Scientist: The target is sigma-70, an RNA polymerase subunit from an unclassified Sporosarcina, or possibly one domain of it. The site is mostly helical, with adjoining strand and loop residues.

Target sequence: MKKRGKIKKGLVSQLKENGTTAQHHMDMVDNYLTMWDMAQALEVDFHNNGVKVMTSTGSKINPSIPEYTKTNNQMLRLLSEMGLKPVRQEPEVDPDEDY

Starting binder, an 88-residue minibinder: SPNISNVIRPFSRLLRMLEQGYENGNPDSSAKVLLALVRQYLSDPDASDEIKSLARQVLDIYEEGKKDGNPEKVTSRIRELIDKFENS

The two are predicted to dock like this:
């Protein structure tokens, strides 16, 4: 199963558990996934084309980086608006390292 | 399946990046991200015909403007296209 499909199923499953499967919440899932699509394209760009780009005024930070950050923050806000939390996987790998 | 109203925002944001690229003298770098998303939707079996139509027209406008050497026409035409899909 493609990663996008796994993300969608996870979000829908959590919404079903919360009893929040109205059209508004399903639209939020779609919005989250479209933001995820953009975030993936931005991440591919700065990984392939570097953290700096040349402009008419010299070398500047690749604008894909701050745009990725904005997109990631919007995705976190969408999770919050859907009443969802970032899923923490359990058990964590060696949590007693810093007991 | 993605719907057109939620796809408009990514295209609008990436168009703004392209506009800034033209202002800063490096539009090619900014165009790569927009075109990557365009090509992703064109190859996505889950994308609706409406989203594929938007993506195809964006690609056509960019390629025509690059051939003609008229960068301001590119961004204004893509802006008009996005506004058309947003209001339809």
């Amino acid at each position: 199963m493609k990663k996008r499909g796994k993300i969608k199923k996870g979000l829908v499953s959590q919404l079903k558990e919360n009893g929040t499967t109205a059209q508004h919440h399903m639209d939020m899932v779609d919005n989250y996934l479209t933001m995820w699509d953009m975030a993936q394209a931005l991440e591919v760009d700065f990984h392939n084309n570097g953290v700096k780009v040349m402009t008419s005024t010299g070398s500047k930070i690749n604008p894909s980086i701050p745009e990725y950050t904005k997109t990631n923050n919007q995705m976190l806000r969408l999770l919050s608006e859907m009443g969802l939390k970032p899923v923490r996987q359990e058990p964590e790998v060696d949590p007693d390292e810093d007991y | 399946s993605p719907n057109i109203s939620n796809v408009i925002r990514p295209f609008s944001r990436l168009l703004r990046m392209l506009e800034q690229g033209y202002e800063n003298g490096n539009p090619d770098s900014s165009a790569k991200v927009l075109l990557a998303l365009v090509r992703q939707y064109l190859s996505d079996p889950d994308a609706s015909d409406e989203i594929k139509s938007l993506a195809r027209q964006v690609l056509d406008i960019y390629e025509e403007g690059k051939k003609d050497g008229n960068p301001e026409k590119v961004t204004s035409r893509i802006r008009e296209l996005i506004d058309k899909f947003e209001n339809s």

Colleague: All the structures and binding outcomes here are computer predictions, not measurements.

Scientist: What do the binder substitutions Leu14Phe and Tyr41His do?

Colleague: Computed binding goes down sharply. In the starting design, Leu14 in helix 1 rests against target Met38, and Tyr41 in helix 2 hydrogen-bonds to target Asp37. The variant has no reliable placement, so the cause is unclear.

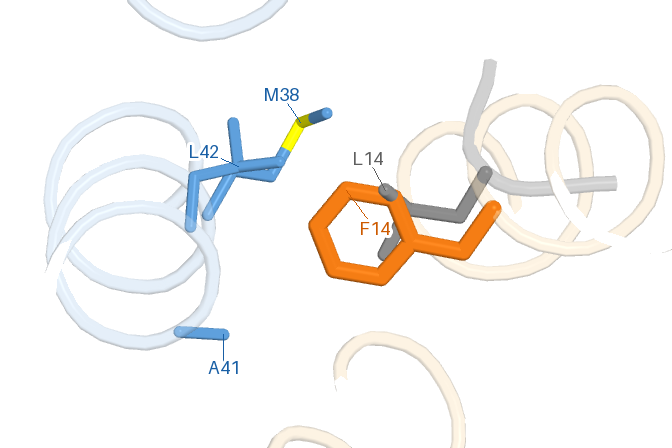
Leu14Phe near target Met38, Ala41 and Leu42, with the old side chain gray, the new one orange and target residues blue. Only one of the repeated predictions is pictured each time, with dashes for its possible hydrogen bonds; the text follows the consensus of the predictions, so the two can differ.

Scientist: And Asn24Tyr with Leu37Ala?

Colleague: The modelled interaction gets much weaker. Asn24 meets target Thr55 and Ser56, while Leu37 lies against target Asp37. One side chain grows and the other shrinks, but the docking is too uncertain to say which matters.

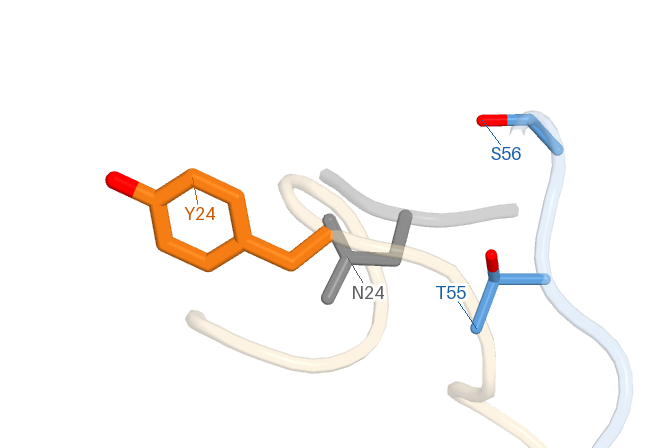
Asn24Tyr, overlaid on the earlier pose, near target Thr55 and Ser56.

Scientist: What about Asn3Leu and Leu37Phe?

Colleague: That is predicted to be deleterious. Phe37 extends its reach to target Thr34 and Met38, but Asn3's backbone hydrogen bond to target Asp30 disappears, as do binder Asn6's bonds to target Asp27 and Asp30. Those losses may outweigh the added packing.

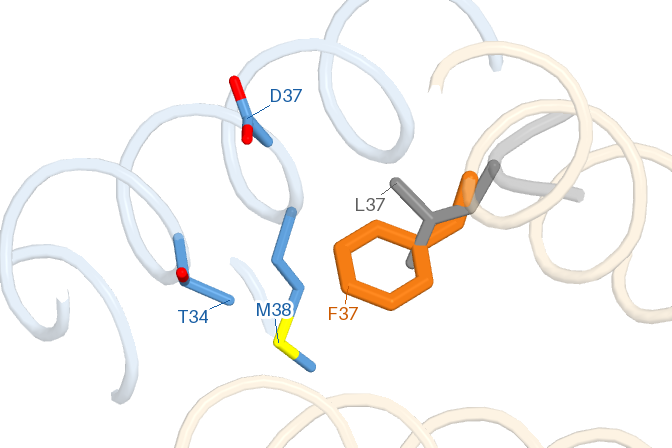
Leu37Phe near target Thr34, Asp37 and Met38.

Scientist: How does Arg13Lys fare with Leu14Phe?

Colleague: Computed binding goes far down, and no trustworthy pose emerges. Arg13, in helix 1, forms a salt bridge with target Glu67 and hydrogen-bonds to Thr71 and Gln74. Lysine keeps the charge without arginine's broad hydrogen-bonding head, though Phe14 could equally be responsible.

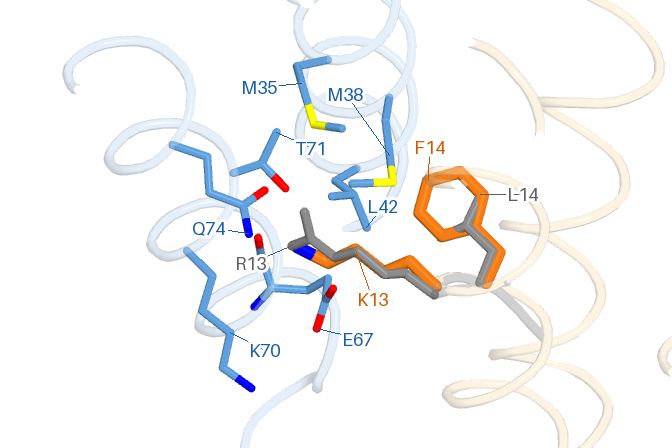
Arg13Lys and Leu14Phe, overlaid on the earlier pose, near target Met38, Leu42, Glu67, Thr71 and Gln74.

Scientist: Suppose we take Pro10Ala and Asn24Glu.

Colleague: Computed binding goes up, making this the working design. Ala10 keeps proline's contact with target Met38 but loses Thr34. Glu24 retains the backbone pairing with target Ser56 and adds a salt bridge to Lys60. Binder Ser29 also gains a hydrogen bond to target Asp45. The charge pair may help, as may removing a proline from helix 1.

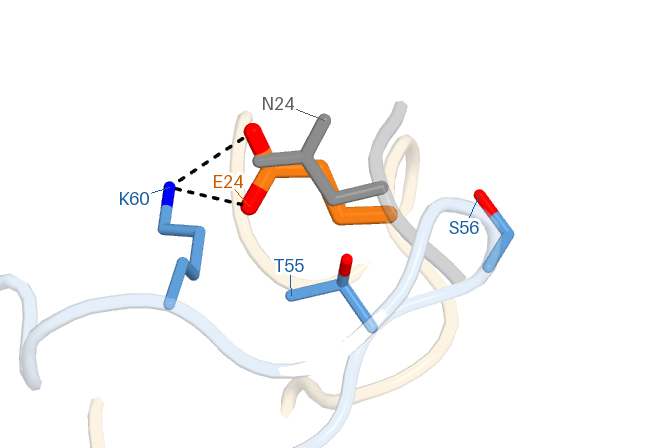
Asn24Glu near target Thr55, Ser56 and Lys60.

Scientist: From there, Val7Ala and Glu24Met?

Colleague: They are predicted to be strongly deleterious, with no dependable pose. Val7 only grazes target Thr34, whereas methionine cannot replace Glu24's salt bridge. That makes position 24 the likelier cause, without proving it.

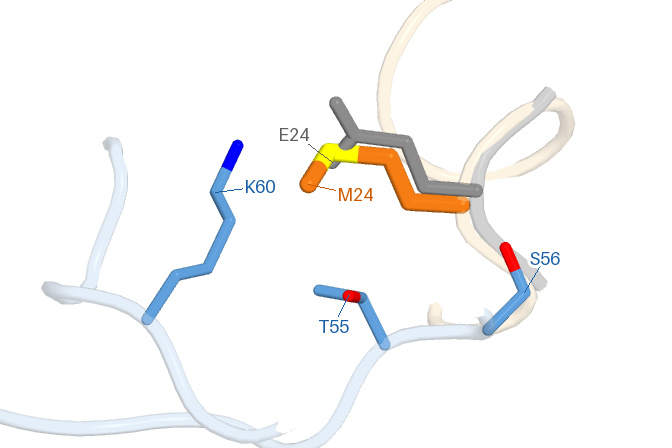
Glu24Met, overlaid on the earlier pose, near target Thr55, Ser56 and Lys60.

Scientist: What happens with Arg13Gln and Val33Ala?

Colleague: The modelled interaction becomes far weaker, and the binder's position is uncertain. Glutamine lacks the charge to pair with target Glu67, and alanine trims a helix 2 side chain that touches target Ala41, Leu42 and Asp45. Their effects can't be separated here.

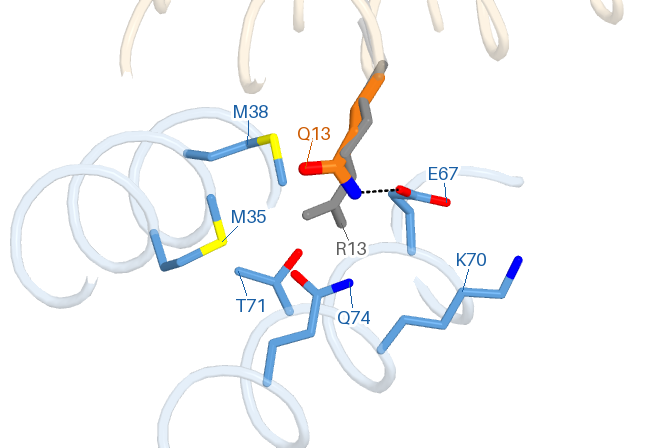
Arg13Gln near target Glu67, Thr71 and Gln74.

Scientist: And Ala10Leu with Lys32Val?

Colleague: Computed binding goes down steeply. Leu10 adds contacts with target Thr34 and Asp37, and Val32 reaches Pro63, where lysine had no stable partner. But binder Met17 loses Pro63, and Ser29 loses target Asp45, suggesting the binder shifts to accommodate the new side chains.

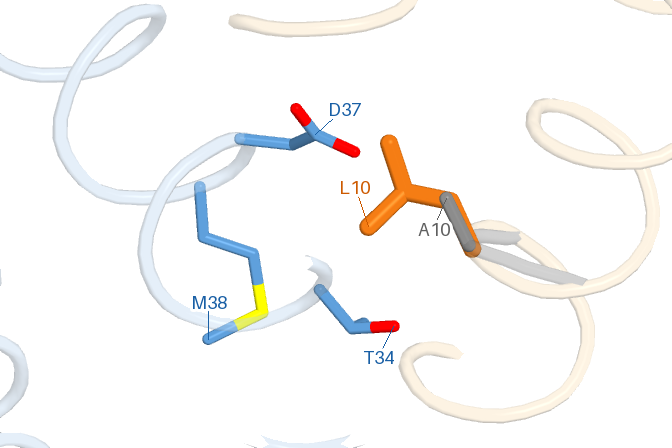
Ala10Leu, with the old binder overlaid on the new pose, near target Thr34, Asp37 and Met38.

Scientist: How about Asn26Phe and Val33Met?

Colleague: The pair is predicted to be highly deleterious. Asn26, in a loop, hydrogen-bonds to the backbone of target Met54. Phenylalanine trades that for packing against Val53, Thr55 and Pro63, while Met33 loses target Ala41. The lost bond or crowding at position 33 could explain it.

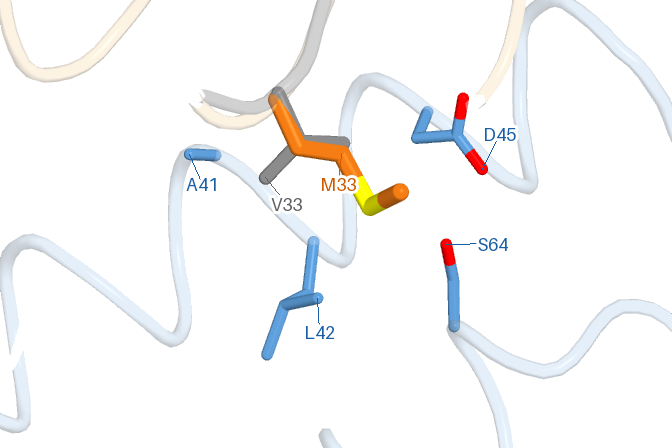
Val33Met near target Ala41, Leu42, Asp45 and Ser64.

Scientist: What comes of Ser29His with Val33Ala?

Colleague: The modelled interaction gets weaker. His29, in helix 2, touches target Asn49 but gives up serine's hydrogen bond to Asp45, a plausible cost. Ala33 keeps only target Leu42, although binder Leu14 and Ala36 gain contacts nearby.

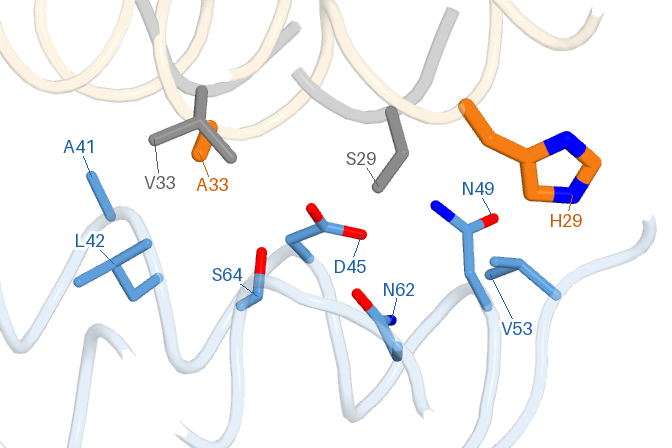
Val33Ala and Ser29His near target Leu42, Asp45 and Asn49.

Scientist: And Arg13Gln with Ser29Tyr?

Colleague: Computed binding goes down. Tyr29 hydrogen-bonds to target Asp45, Asn62 and Ser64. Gln13 still bonds to target Glu67 and Thr71, but the salt bridge and the Gln74 bond are gone, as is binder Tyr41's bond to target Asp37. Tyrosine's added contacts apparently don't compensate.

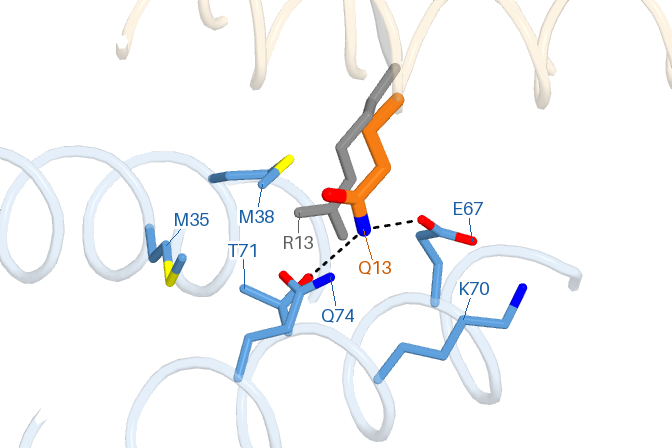
Arg13Gln near target Met38, Glu67, Thr71 and Gln74.

Scientist: What about Pro2Ile with Val33Ala?

Colleague: This is predicted to be beneficial, and becomes the working design. Ile2, in the N-terminal loop, lies against target Arg4, which proline only brushed. Ala33 again keeps just target Leu42, but binder Leu14 now reaches Leu42, Ser29 bonds to target Asn62, and Lys32 meets Asp45. Alanine may let helix 2 settle closer. It also appears in two designs with lower computed binding, so its companion substitution seems to matter.

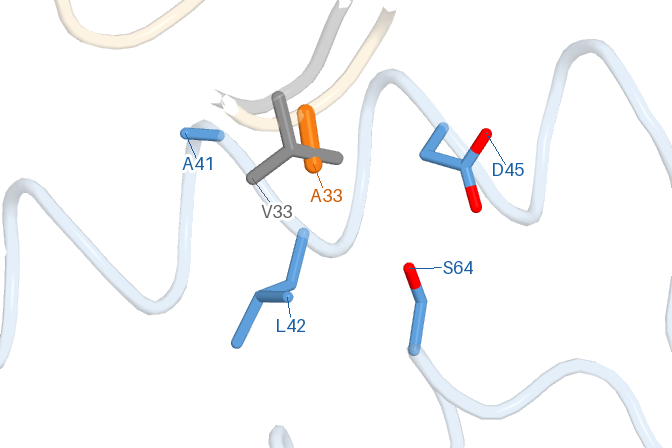
Val33Ala near target Ala41, Leu42, Asp45 and Ser64.

Scientist: Now Gln40Arg and Leu59Lys?

Colleague: They are predicted to be neutral, so neither is kept. Arg40, in helix 2, turns a glancing contact with target Asp37 into a salt bridge, but approaches the positive target Arg4. Attraction and repulsion may cancel. Position 59, in helix 3, has no lasting target contact either way.

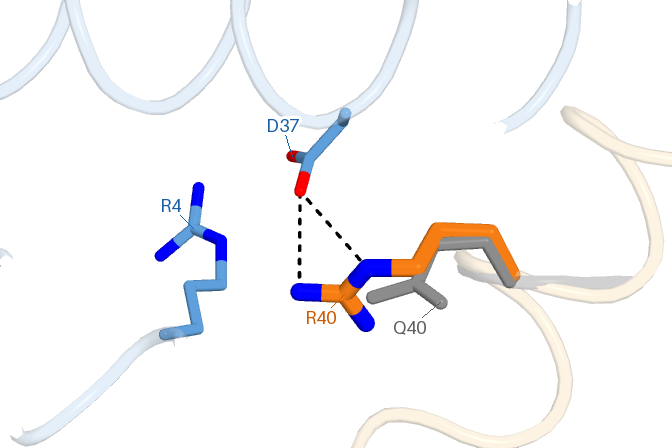
Gln40Arg near target Arg4 and Asp37.

Scientist: And Gln40Arg with Lys32Thr?

Colleague: The modelled interaction gets stronger, and both enter the working design. Lys32 lay along target Val44, Asp45 and Asn48; the shorter threonine keeps Asp45 and hydrogen-bonds to Asn49. Arg40 bridges to target Asp37, now without the close approach to Arg4. The previous design hints that Thr32 matters, but it may act together with Arg40.

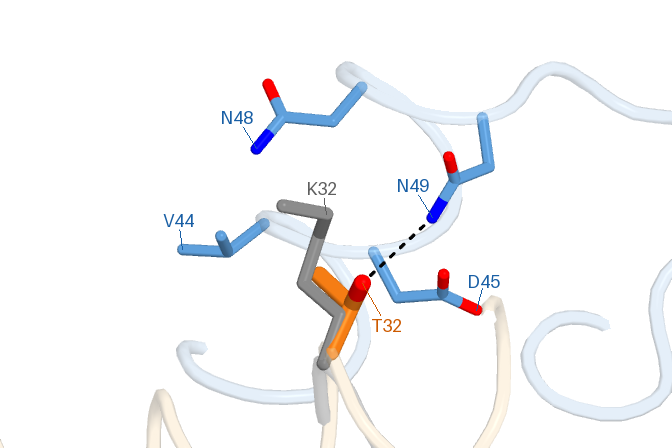
Lys32Thr near target Val44, Asp45, Asn48 and Asn49.

Scientist: What do Thr32Ser and Leu37Tyr do?

Colleague: Computed binding goes down. Ser32 keeps the bond to target Asn49 and adds one to Asp45. Tyr37 gains target Met38, but binder Leu14 loses target Leu42. The ring may disturb the neighboring packing, although threonine's missing methyl could also count.

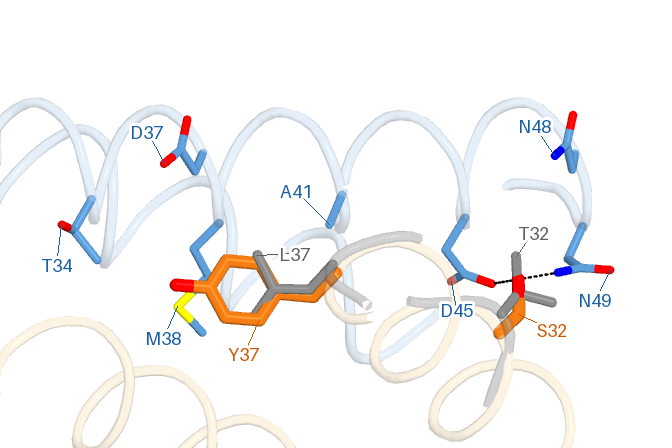
Leu37Tyr and Thr32Ser near target Asp37, Met38, Ala41, Asp45 and Asn49.

Scientist: And Arg13Gly with Leu37Met?

Colleague: The combination is predicted to be deleterious. Glycine gives up all of Arg13's steady contacts and tends to destabilize helices. Met37 adds target Met38, but binder Leu14 loses Leu42, and Ser29 loses its bonds to target Asp45 and Asn62. Losing arginine is a plausible cause.

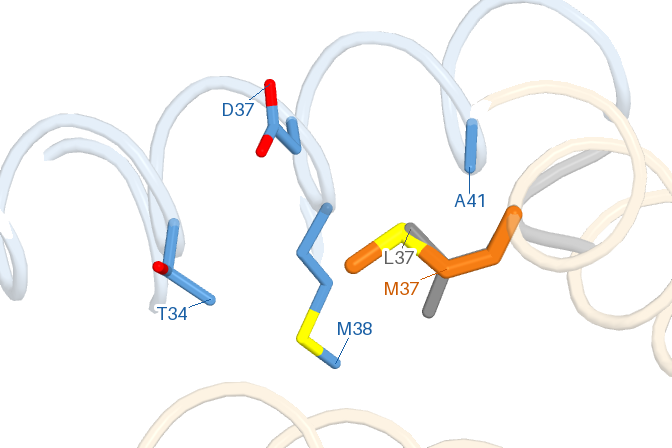
Leu37Met near target Thr34, Asp37, Met38 and Ala41.

Scientist: Which design comes out best overall?

Colleague: The one carrying Pro2Ile, Pro10Ala, Asn24Glu, Lys32Thr, Val33Ala and Gln40Arg. Its computed binding is far above that of the start, and its interface is confidently predicted.

Final sequence: SINISNVIRAFSRLLRMLEQGYEEGNPDSSATALLALVRRYLSDPDASDEIKSLARQVLDIYEEGKKDGNPEKVTSRIRELIDKFENS

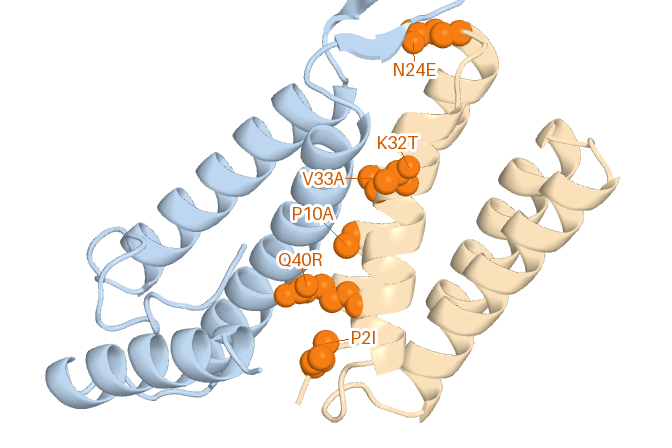
The final complex, with the target pale blue, the binder pale orange and side chains that differ from the start shown as orange spheres.

Scientist: So what does this target want from a binder?

Colleague: The predictions favor a hydrophobic center ringed by matched polar partners. Binder Leu14 and Met17 cover the target patch formed by Met38, Leu42 and Pro63, with a small Ala33 and a medium-sized Leu37 alongside. Around them, binder Arg13 pairs with target Glu67, Glu24 with Lys60, and Arg40 with Asp37, while Ile2 rests against target Arg4. Binder Asn6, Asn26 and Tyr41 hydrogen-bond to target Asp30, the Met54 backbone and Asp37, respectively. Small hydroxyl side chains at binder positions 29 and 32 suit target Asp45, Asn62 and Asn49.

The predictions disfavor replacing binder Arg13 or Leu37, adding bulk at 14 or 33, leucine at 10, and trading the polar residues at 24 and 26 for hydrophobic ones. Since substitutions come in pairs, each single-position preference remains an inference.